Design review of a minibinder against Candida bS6m

The target is bS6m from Candida, a protein of the small subunit of the mitochondrial ribosome. Its site spans a helix, the exposed edge of a sheet and a loop and helix near the C-terminus. The 86-residue binder meets this surface with its second and third helices. All structures and binding changes here are computed predictions, and none has been measured.

Target sequence: MYYELFAIARITDPLNTAKEATKIASTVGKLILNNRGIIRDITSLGAKPLPQIISKEQERHFQGYHFIIGFDSSPNVQTQLLRTLRRDPRILRSSIMKHDLTHNLNPGTTIEQALRATK

Starting binder: SEFKEELKEMKEILKALRELAKKVKNEDAKDIVRRLLTRIENQIDFFEPIVEDDDDDDEDDKEFVLELIAQSFKNIVEVMKEYLKQ

Computed backbone of the complex, before any changes:
Amino acid sequence: MYYELFAIARITDPLNTAKEATKIASTVGKLILNNRGIIRDITSLGAKPLPQIISKEQERHFQGYHFIIGFDSSPNVQTQLLRTLRRDPRILRSSIMKHDLTHNLNPGTTIEQALRATK
Amino acid sequence: SEFKEELKEMKEILKALRELAKKVKNEDAKDIVRRLLTRIENQIDFFEPIVEDDDDDDEDDKEFVLELIAQSFKNIVEVMKEYLKQ
Repeated sequence: MYYELFAIARITDPLNTAKEATKIASTVGKLILNNRGIIRDITSLGAKPLPQIISKEQERHFQGYHFIIGFDSSPNVQTQLLRTLRRDPRILRSSIMKHDLTHNLNPGTTIEQALRATK
Repeated sequence: SEFKEELKEMKEILKALRELAKKVKNEDAKDIVRRLLTRIENQIDFFEPIVEDDDDDDEDDKEFVLELIAQSFKNIVEVMKEYLKQ
């Protein structure tokens, strides 16, 4: 089944805003591949202000590093991934959307396109 | 390193794609090309700091992620070629 992970990582180093996102992407990618999944795409949306302030670990966060990973996996692996991400203190926000498209690569991600189309 | 050379190639490709994008005439294709150029720029902005990070911690993780970003960059370029002809 095809899924899209949307995640917002903490920015701990203003000179390397993708530092935590890189570590998270490696963890996610290895989990998917080790469980016979396929990684289709990784897309950076960059460091952006949050739509609302997020309090996590007794800190307020005003921006985060936004990225998307498109992947194929079983529903059990997708559930395991989401559970792992929810426990990760480096992640401010995470969600996984199931997607029915199995065709060629889309120029933008489904989440990115939905954000553009609705607003 | 091999990734530093790949970064240079990505930047040269972006430069060439920007010039080709100026010549697109179809209005729908212009919009798609603009969106794809933004994705290309974001991929380079993701790739470059990882390559230039001198910290040797997590080197295997960095290389793994760099390969994912590079593959995504190539996929975007292939899609973009279809619209640059219009």

Each variant mutates the binder and is compared with the reference, the best design so far, which begins as the starting binder.

The first variant combines R35Q, R39M, D61Y and F64Y. In the binder, Arg35 lies near the target's like-charged Arg116, Arg39 and Asp61 form salt bridges with target Asp41 and Lys30, and Phe64 rests on the target helix. The result is a large predicted loss, with no reliable binding arrangement. Removing both salt bridges may be responsible, but the mutations cannot be separated.

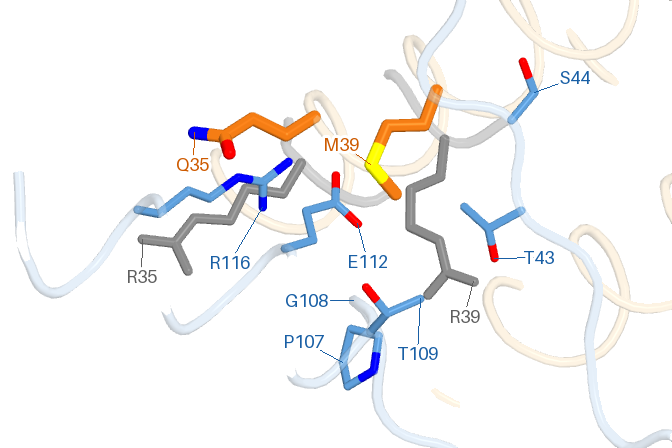
R39M and R35Q on the earlier pose near target Thr43, Pro107 and Arg116, with old side chains gray, new ones orange and target residues blue. Here and below, any dashes link polar atoms that lie close in one sampled model; a bond that most other predictions lack is treated as absent in the text.

Q43G removes a side chain that hydrogen-bonds to the backbone of target Ile42 and Ser44. Predicted binding is essentially unchanged. The glycine only grazes the target, but the pose shifts and binder Asn42 gains a backbone hydrogen bond with target Ser44, which may compensate.

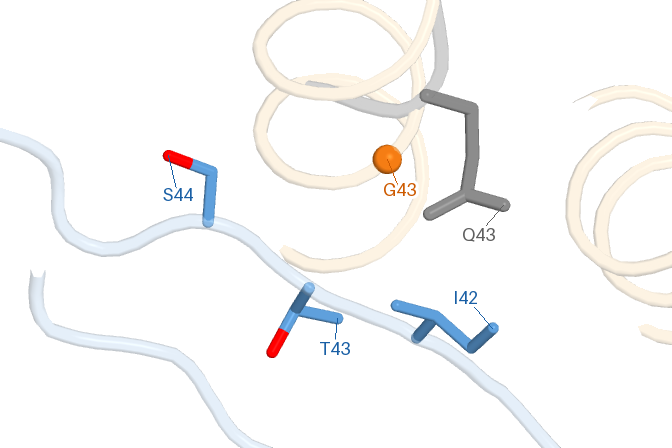
Q43G beside target Ile42, Thr43 and Ser44.

Next come R35L, T38F and P49D. Binder Arg35 sits against target Arg116, Thr38 has no steady contact, and Pro49 brushes target Asn16. Together they give a large predicted gain and become the reference. In a shifted pose, Leu35 touches target Glu112, Phe38 covers target Ile111 and Leu115, and Asp49 hydrogen-bonds to target Tyr65. Binder Asn42 also bonds to the backbone of target Ser44. Relieved repulsion, added hydrophobic burial and new hydrogen bonds could all contribute.

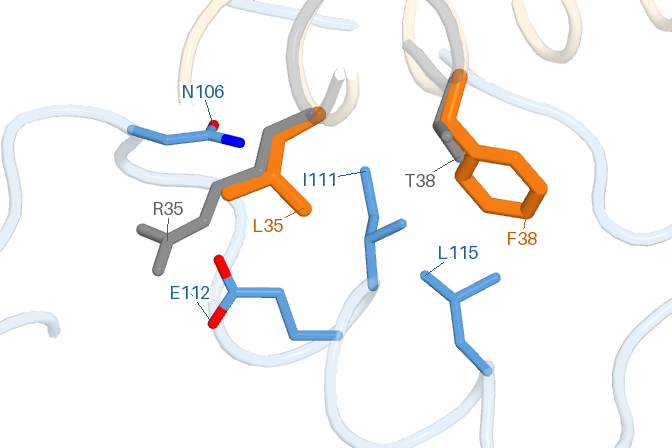
R35L and T38F near target Ile111, Glu112 and Leu115, with the old binder laid onto the new pose.

F46Y, F64L and S72T alter a ring nestled among target Ala21, Ile42, Tyr65 and Phe67, another ring on the target helix, and a serine bonded to the backbone of target Arg40. A large predicted loss follows, and the model cannot place the binder with confidence. A hydroxyl in Phe46's largely nonpolar pocket is one possible cause, and a smaller side chain at binder position 64 is another.

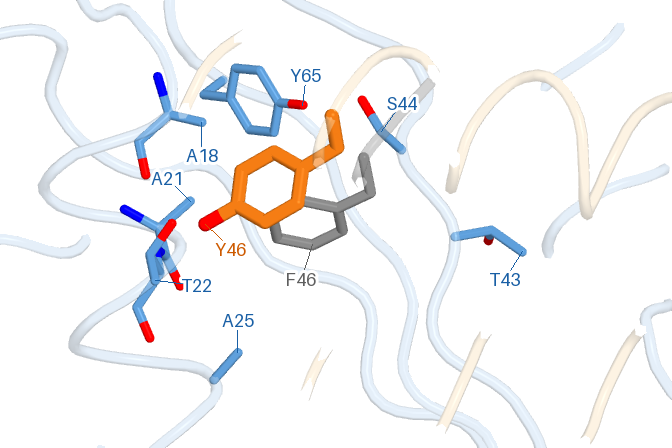
F46Y laid onto the earlier pose, near target Ala21, Thr22 and Tyr65.

R39M, this time alone, replaces the arginine paired with target Asp41. The predicted loss is large, and no dependable pose emerges. Methionine keeps much of the length but has no charge, which suggests that the salt bridge anchors the interface. This mutation could by itself explain the first variant.

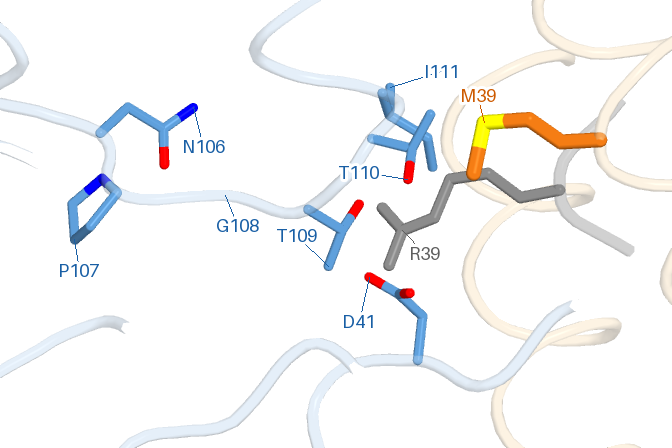
R39M near target Asp41, Pro107 and Ile111.

I69N changes an isoleucine that leans on target Ile42. It brings a large predicted loss, even though the asparagine hydrogen-bonds to that residue's backbone. The bond probably cannot repay the lost hydrophobic contact and the cost of taking an amide out of water.

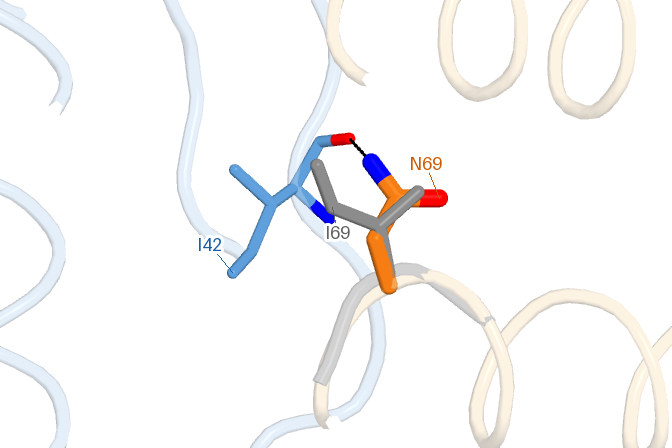
I69N beside target Ile42.

The next variant carries L35I, I40L, Q43M and D58G. Binder Leu35 touches target Glu112, Ile40 has no lasting partner, Gln43 hydrogen-bonds to target Asp41, and Asp58 lies against target Lys23. Predicted binding holds level. Of the new residues only Met43 keeps a contact, with target Asp41, while binder Asp57 forms a salt bridge with target Lys23. The acidic loop seems able to swap partners.

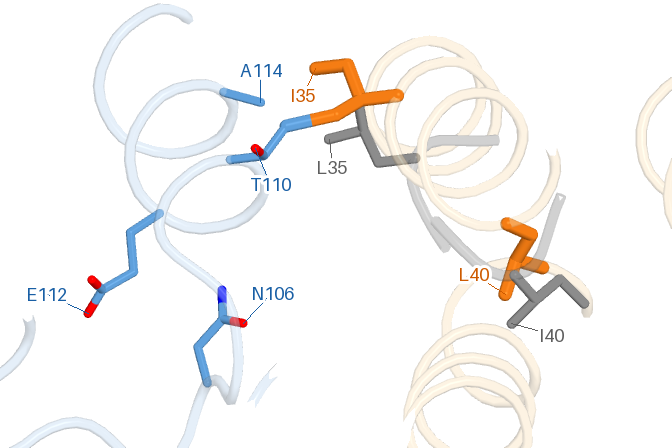
L35I and I40L near target Asn106, Glu112 and Ala114.

R39T, Q43Y and D55Q replace both residues bonded to target Asp41 and an aspartate paired with target Lys19. The model returns a large predicted loss and no trustworthy pose. Threonine is short and neutral, so losing the arginine's salt bridge is again a likely cause.

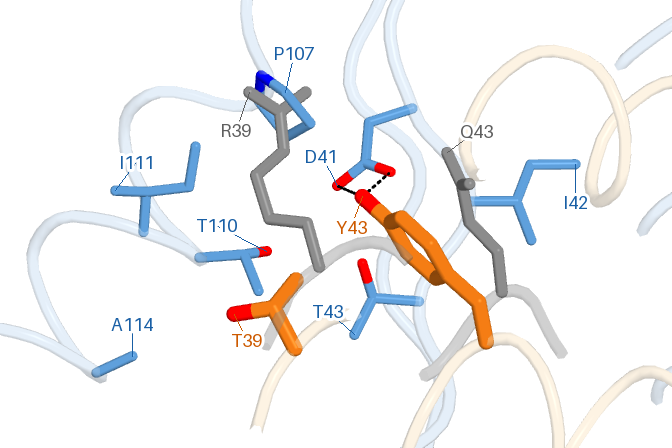
R39T and Q43Y near target Asp41, Ile42 and Thr43.

N42D puts a charge on a residue that touches target Thr43 and shares a backbone hydrogen bond with target Ser44. This is a predicted loss. Both contacts persist, so they do not explain it, though a carboxylate may be costly to bury so close to the strand.

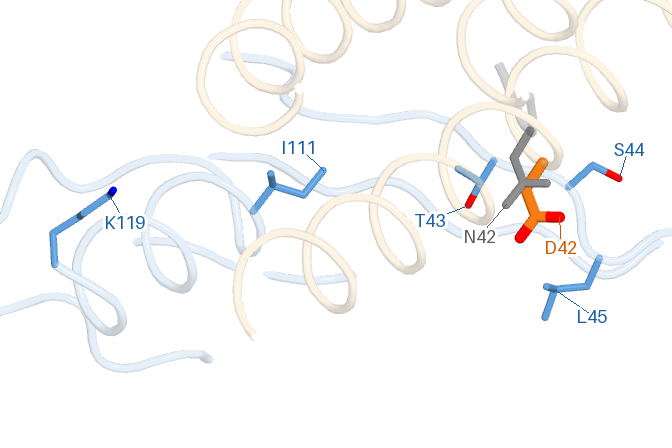
N42D beside target Thr43, Ser44 and Leu45.

R39D, F46N, D49L and D61E come together. They affect the salt bridges to target Asp41 and Lys30, the pocketed ring, and the hydrogen bond to target Tyr65. The outcome is a large predicted loss, with the binder's placement unresolved. Acid facing acid and an underfilled pocket are both plausible reasons.

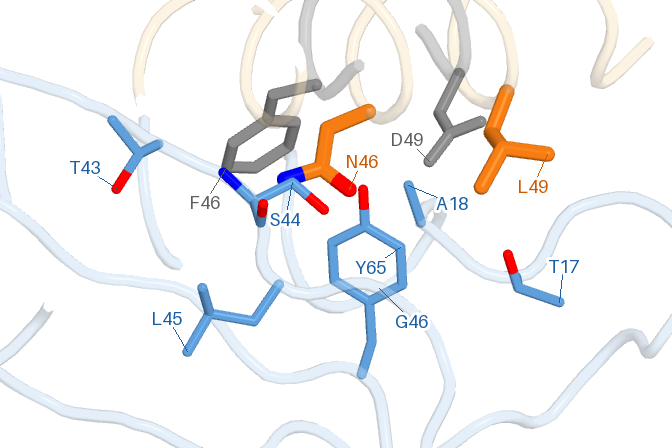
F46N and D49L laid onto the earlier pose, near target Ala18, Ser44 and Tyr65.

N42G removes the side chain that touches target Thr43. It yields a predicted gain and joins the reference. The backbone bond to target Ser44 survives, and binder Arg39 adds a salt bridge to target Glu4. Taken with N42D, this suggests that the main chain does the useful work here and that a polar side chain hinders close approach.

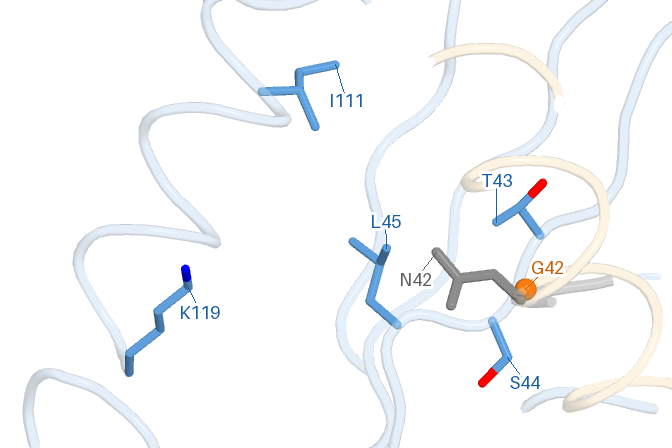
N42G beside target Thr43, Ser44 and Leu45.

E52Q neutralizes a glutamate that only skims target Asn16. The prediction hardly moves. Glutamine makes the same faint contact, so charge at this peripheral position appears unimportant.

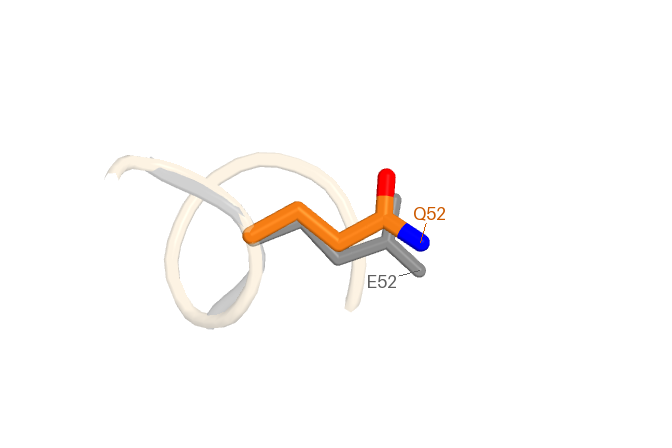
E52Q, with no target residue close enough to be drawn.

A16E, D31R, Q43G and S72T follow. Binder Ala16 and Asp31 lack steady contacts, Gln43 bonds to target Asp41, and Ser72 now only grazes the sheet edge. The set produces a predicted gain and is carried forward. Gly43 makes a backbone hydrogen bond with target Ile42, and Thr72 settles against target Ile39, Arg40 and Asp41. Glu16 remains uninvolved, and Arg31 just reaches target Asn106. A closer fit along the strand is a reasonable reading, but no mutation can take sole credit, and Q43G alone was neutral in the starting binder.

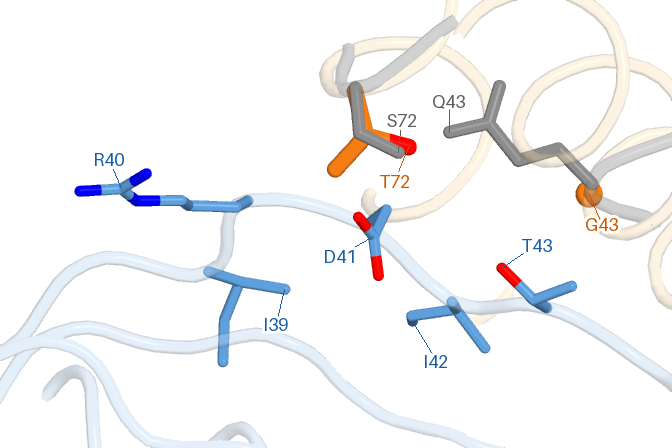
S72T and Q43G along target Ile39 to Thr43.

R39Q, G43K, D58A and I69F change the salt bridges to target Asp41 and Lys23 and two residues that meet target Ile42. A large predicted loss results. Gln39 moves to target Ile111, Lys43 takes over the pairing with target Asp41, and Phe69 still touches target Ile42. The backbone bond from binder Gly42 to target Ser44 disappears, hinting that added bulk pushes the helix off the strand. Moving the positive charge does not rescue this combination.

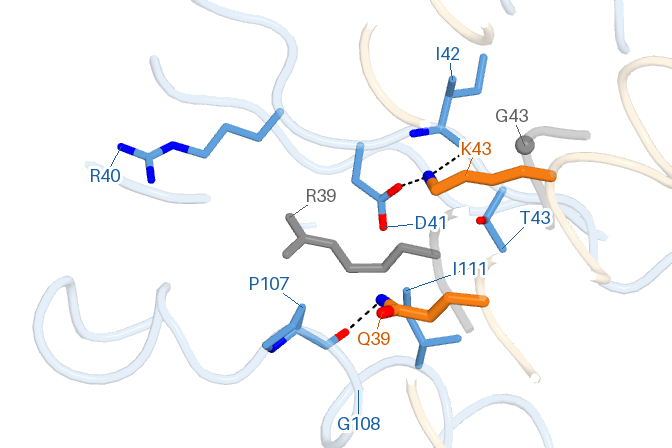
R39Q and G43K near target Asp41, Ile42 and Ile111.

In the variant with D53E, D61R and F64V, the original Asp53 bonds to target Asn16, Asp61 bonds to target Ser26 and Lys30, and Phe64 lies over target Gly29. The predicted loss is again large. Glu53 finds new backbone hydrogen bonds, but Arg61 sits near the target's positive Lys23 and Arg90, and Val64 no longer reaches target Gly29. Repulsion and reduced coverage of the helix probably outweigh the new bonds.

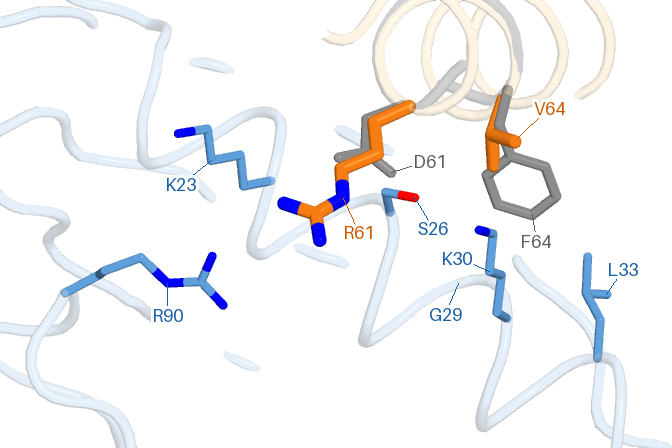
D61R and F64V near target Lys23, Ser26, Gly29, Lys30 and Arg90.

L35V shortens a leucine now resting on target Asn106 and Pro107. No real change is predicted. Valine makes only glancing contacts with the target's C-terminal helix, so the leucine's packing seems to add little.

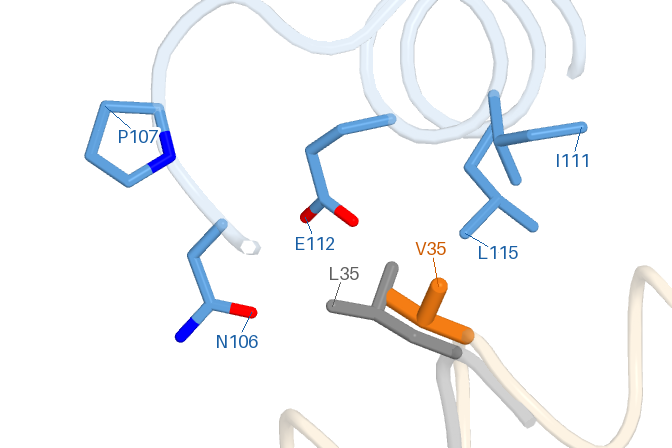
L35V near target Asn106, Pro107 and Leu115.

R34F, F38P, R39Q and D49E arrive as a group. Binder Arg34 touches target Leu115, Phe38 covers target Leu45, Ile111, Ala114 and Leu115, Arg39 pairs with target Asp41, and Asp49 bonds to target Tyr65. They amount to a predicted loss. Glu49 keeps its hydrogen bond, but Phe34 and Pro38 make little or no contact, and Gln39 touches target Asp41 without a salt bridge. The missing charge and a proline within the helix are the likely liabilities.

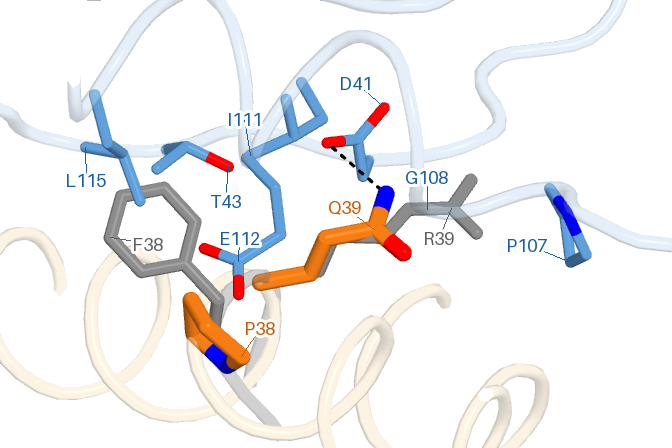
R39Q and F38P near target Asp41, Thr43, Ile111 and Leu115.

L35I, F38I, D55S and I76T alter the leucine by target Pro107, the ring by target Ile111, the aspartate paired with target Lys19, and an isoleucine grazing target Arg40. Predicted binding stays about the same. All the replacements touch the target lightly or not at all, while binder Arg39 regains its salt bridge with target Glu4. Either that compensates or Phe38 matters less than its broad contacts suggest.

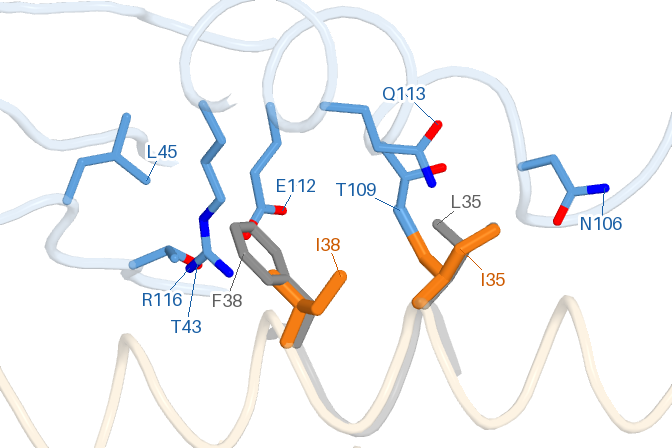
F38I and L35I near target Thr43, Leu45, Asn106 and Glu112.

The best design overall is the current reference, carrying A16E, D31R, R35L, T38F, N42G, Q43G, P49D and S72T. It shows a large predicted gain over the start, and its interface is modelled with confidence.

Final binder: SEFKEELKEMKEILKELRELAKKVKNEDAKRIVRLLLFRIEGGIDFFEDIVEDDDDDDEDDKEFVLELIAQTFKNIVEVMKEYLKQ

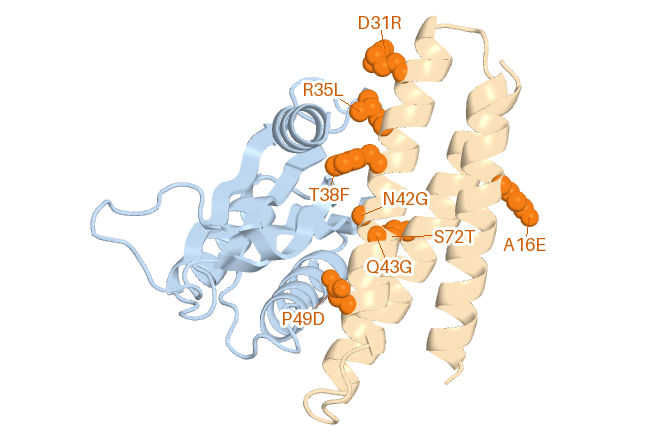
The final complex, with the target pale blue, the binder pale orange and side chains that differ from the start as orange spheres.

The predictions favor a binder that fits closely against the target strand from Ile39 to Ser44. The clearest requirements are Arg39 opposite target Asp41, a hydrophobic residue such as Ile69 against target Ile42, and glycine at binder position 42, whose backbone bonds to target Ser44. Gly43 and Thr72 suit the same edge, though their evidence comes from a combined gain.

Around that core, the predictions support keeping Phe46 in its pocket, Phe64 on the target helix, Asp61 facing target Ser26 and Lys30, and an acid at binder position 49 for target Tyr65, although none was varied alone. Binder position 35 accepts several aliphatic residues, and positions 38, 52, 55 and 58 show some latitude. The changes to avoid are removing Arg39, placing an acid at binder position 42, making position 69 polar and, less certainly, pointing positive charges at target Lys23, Arg90 or Arg116.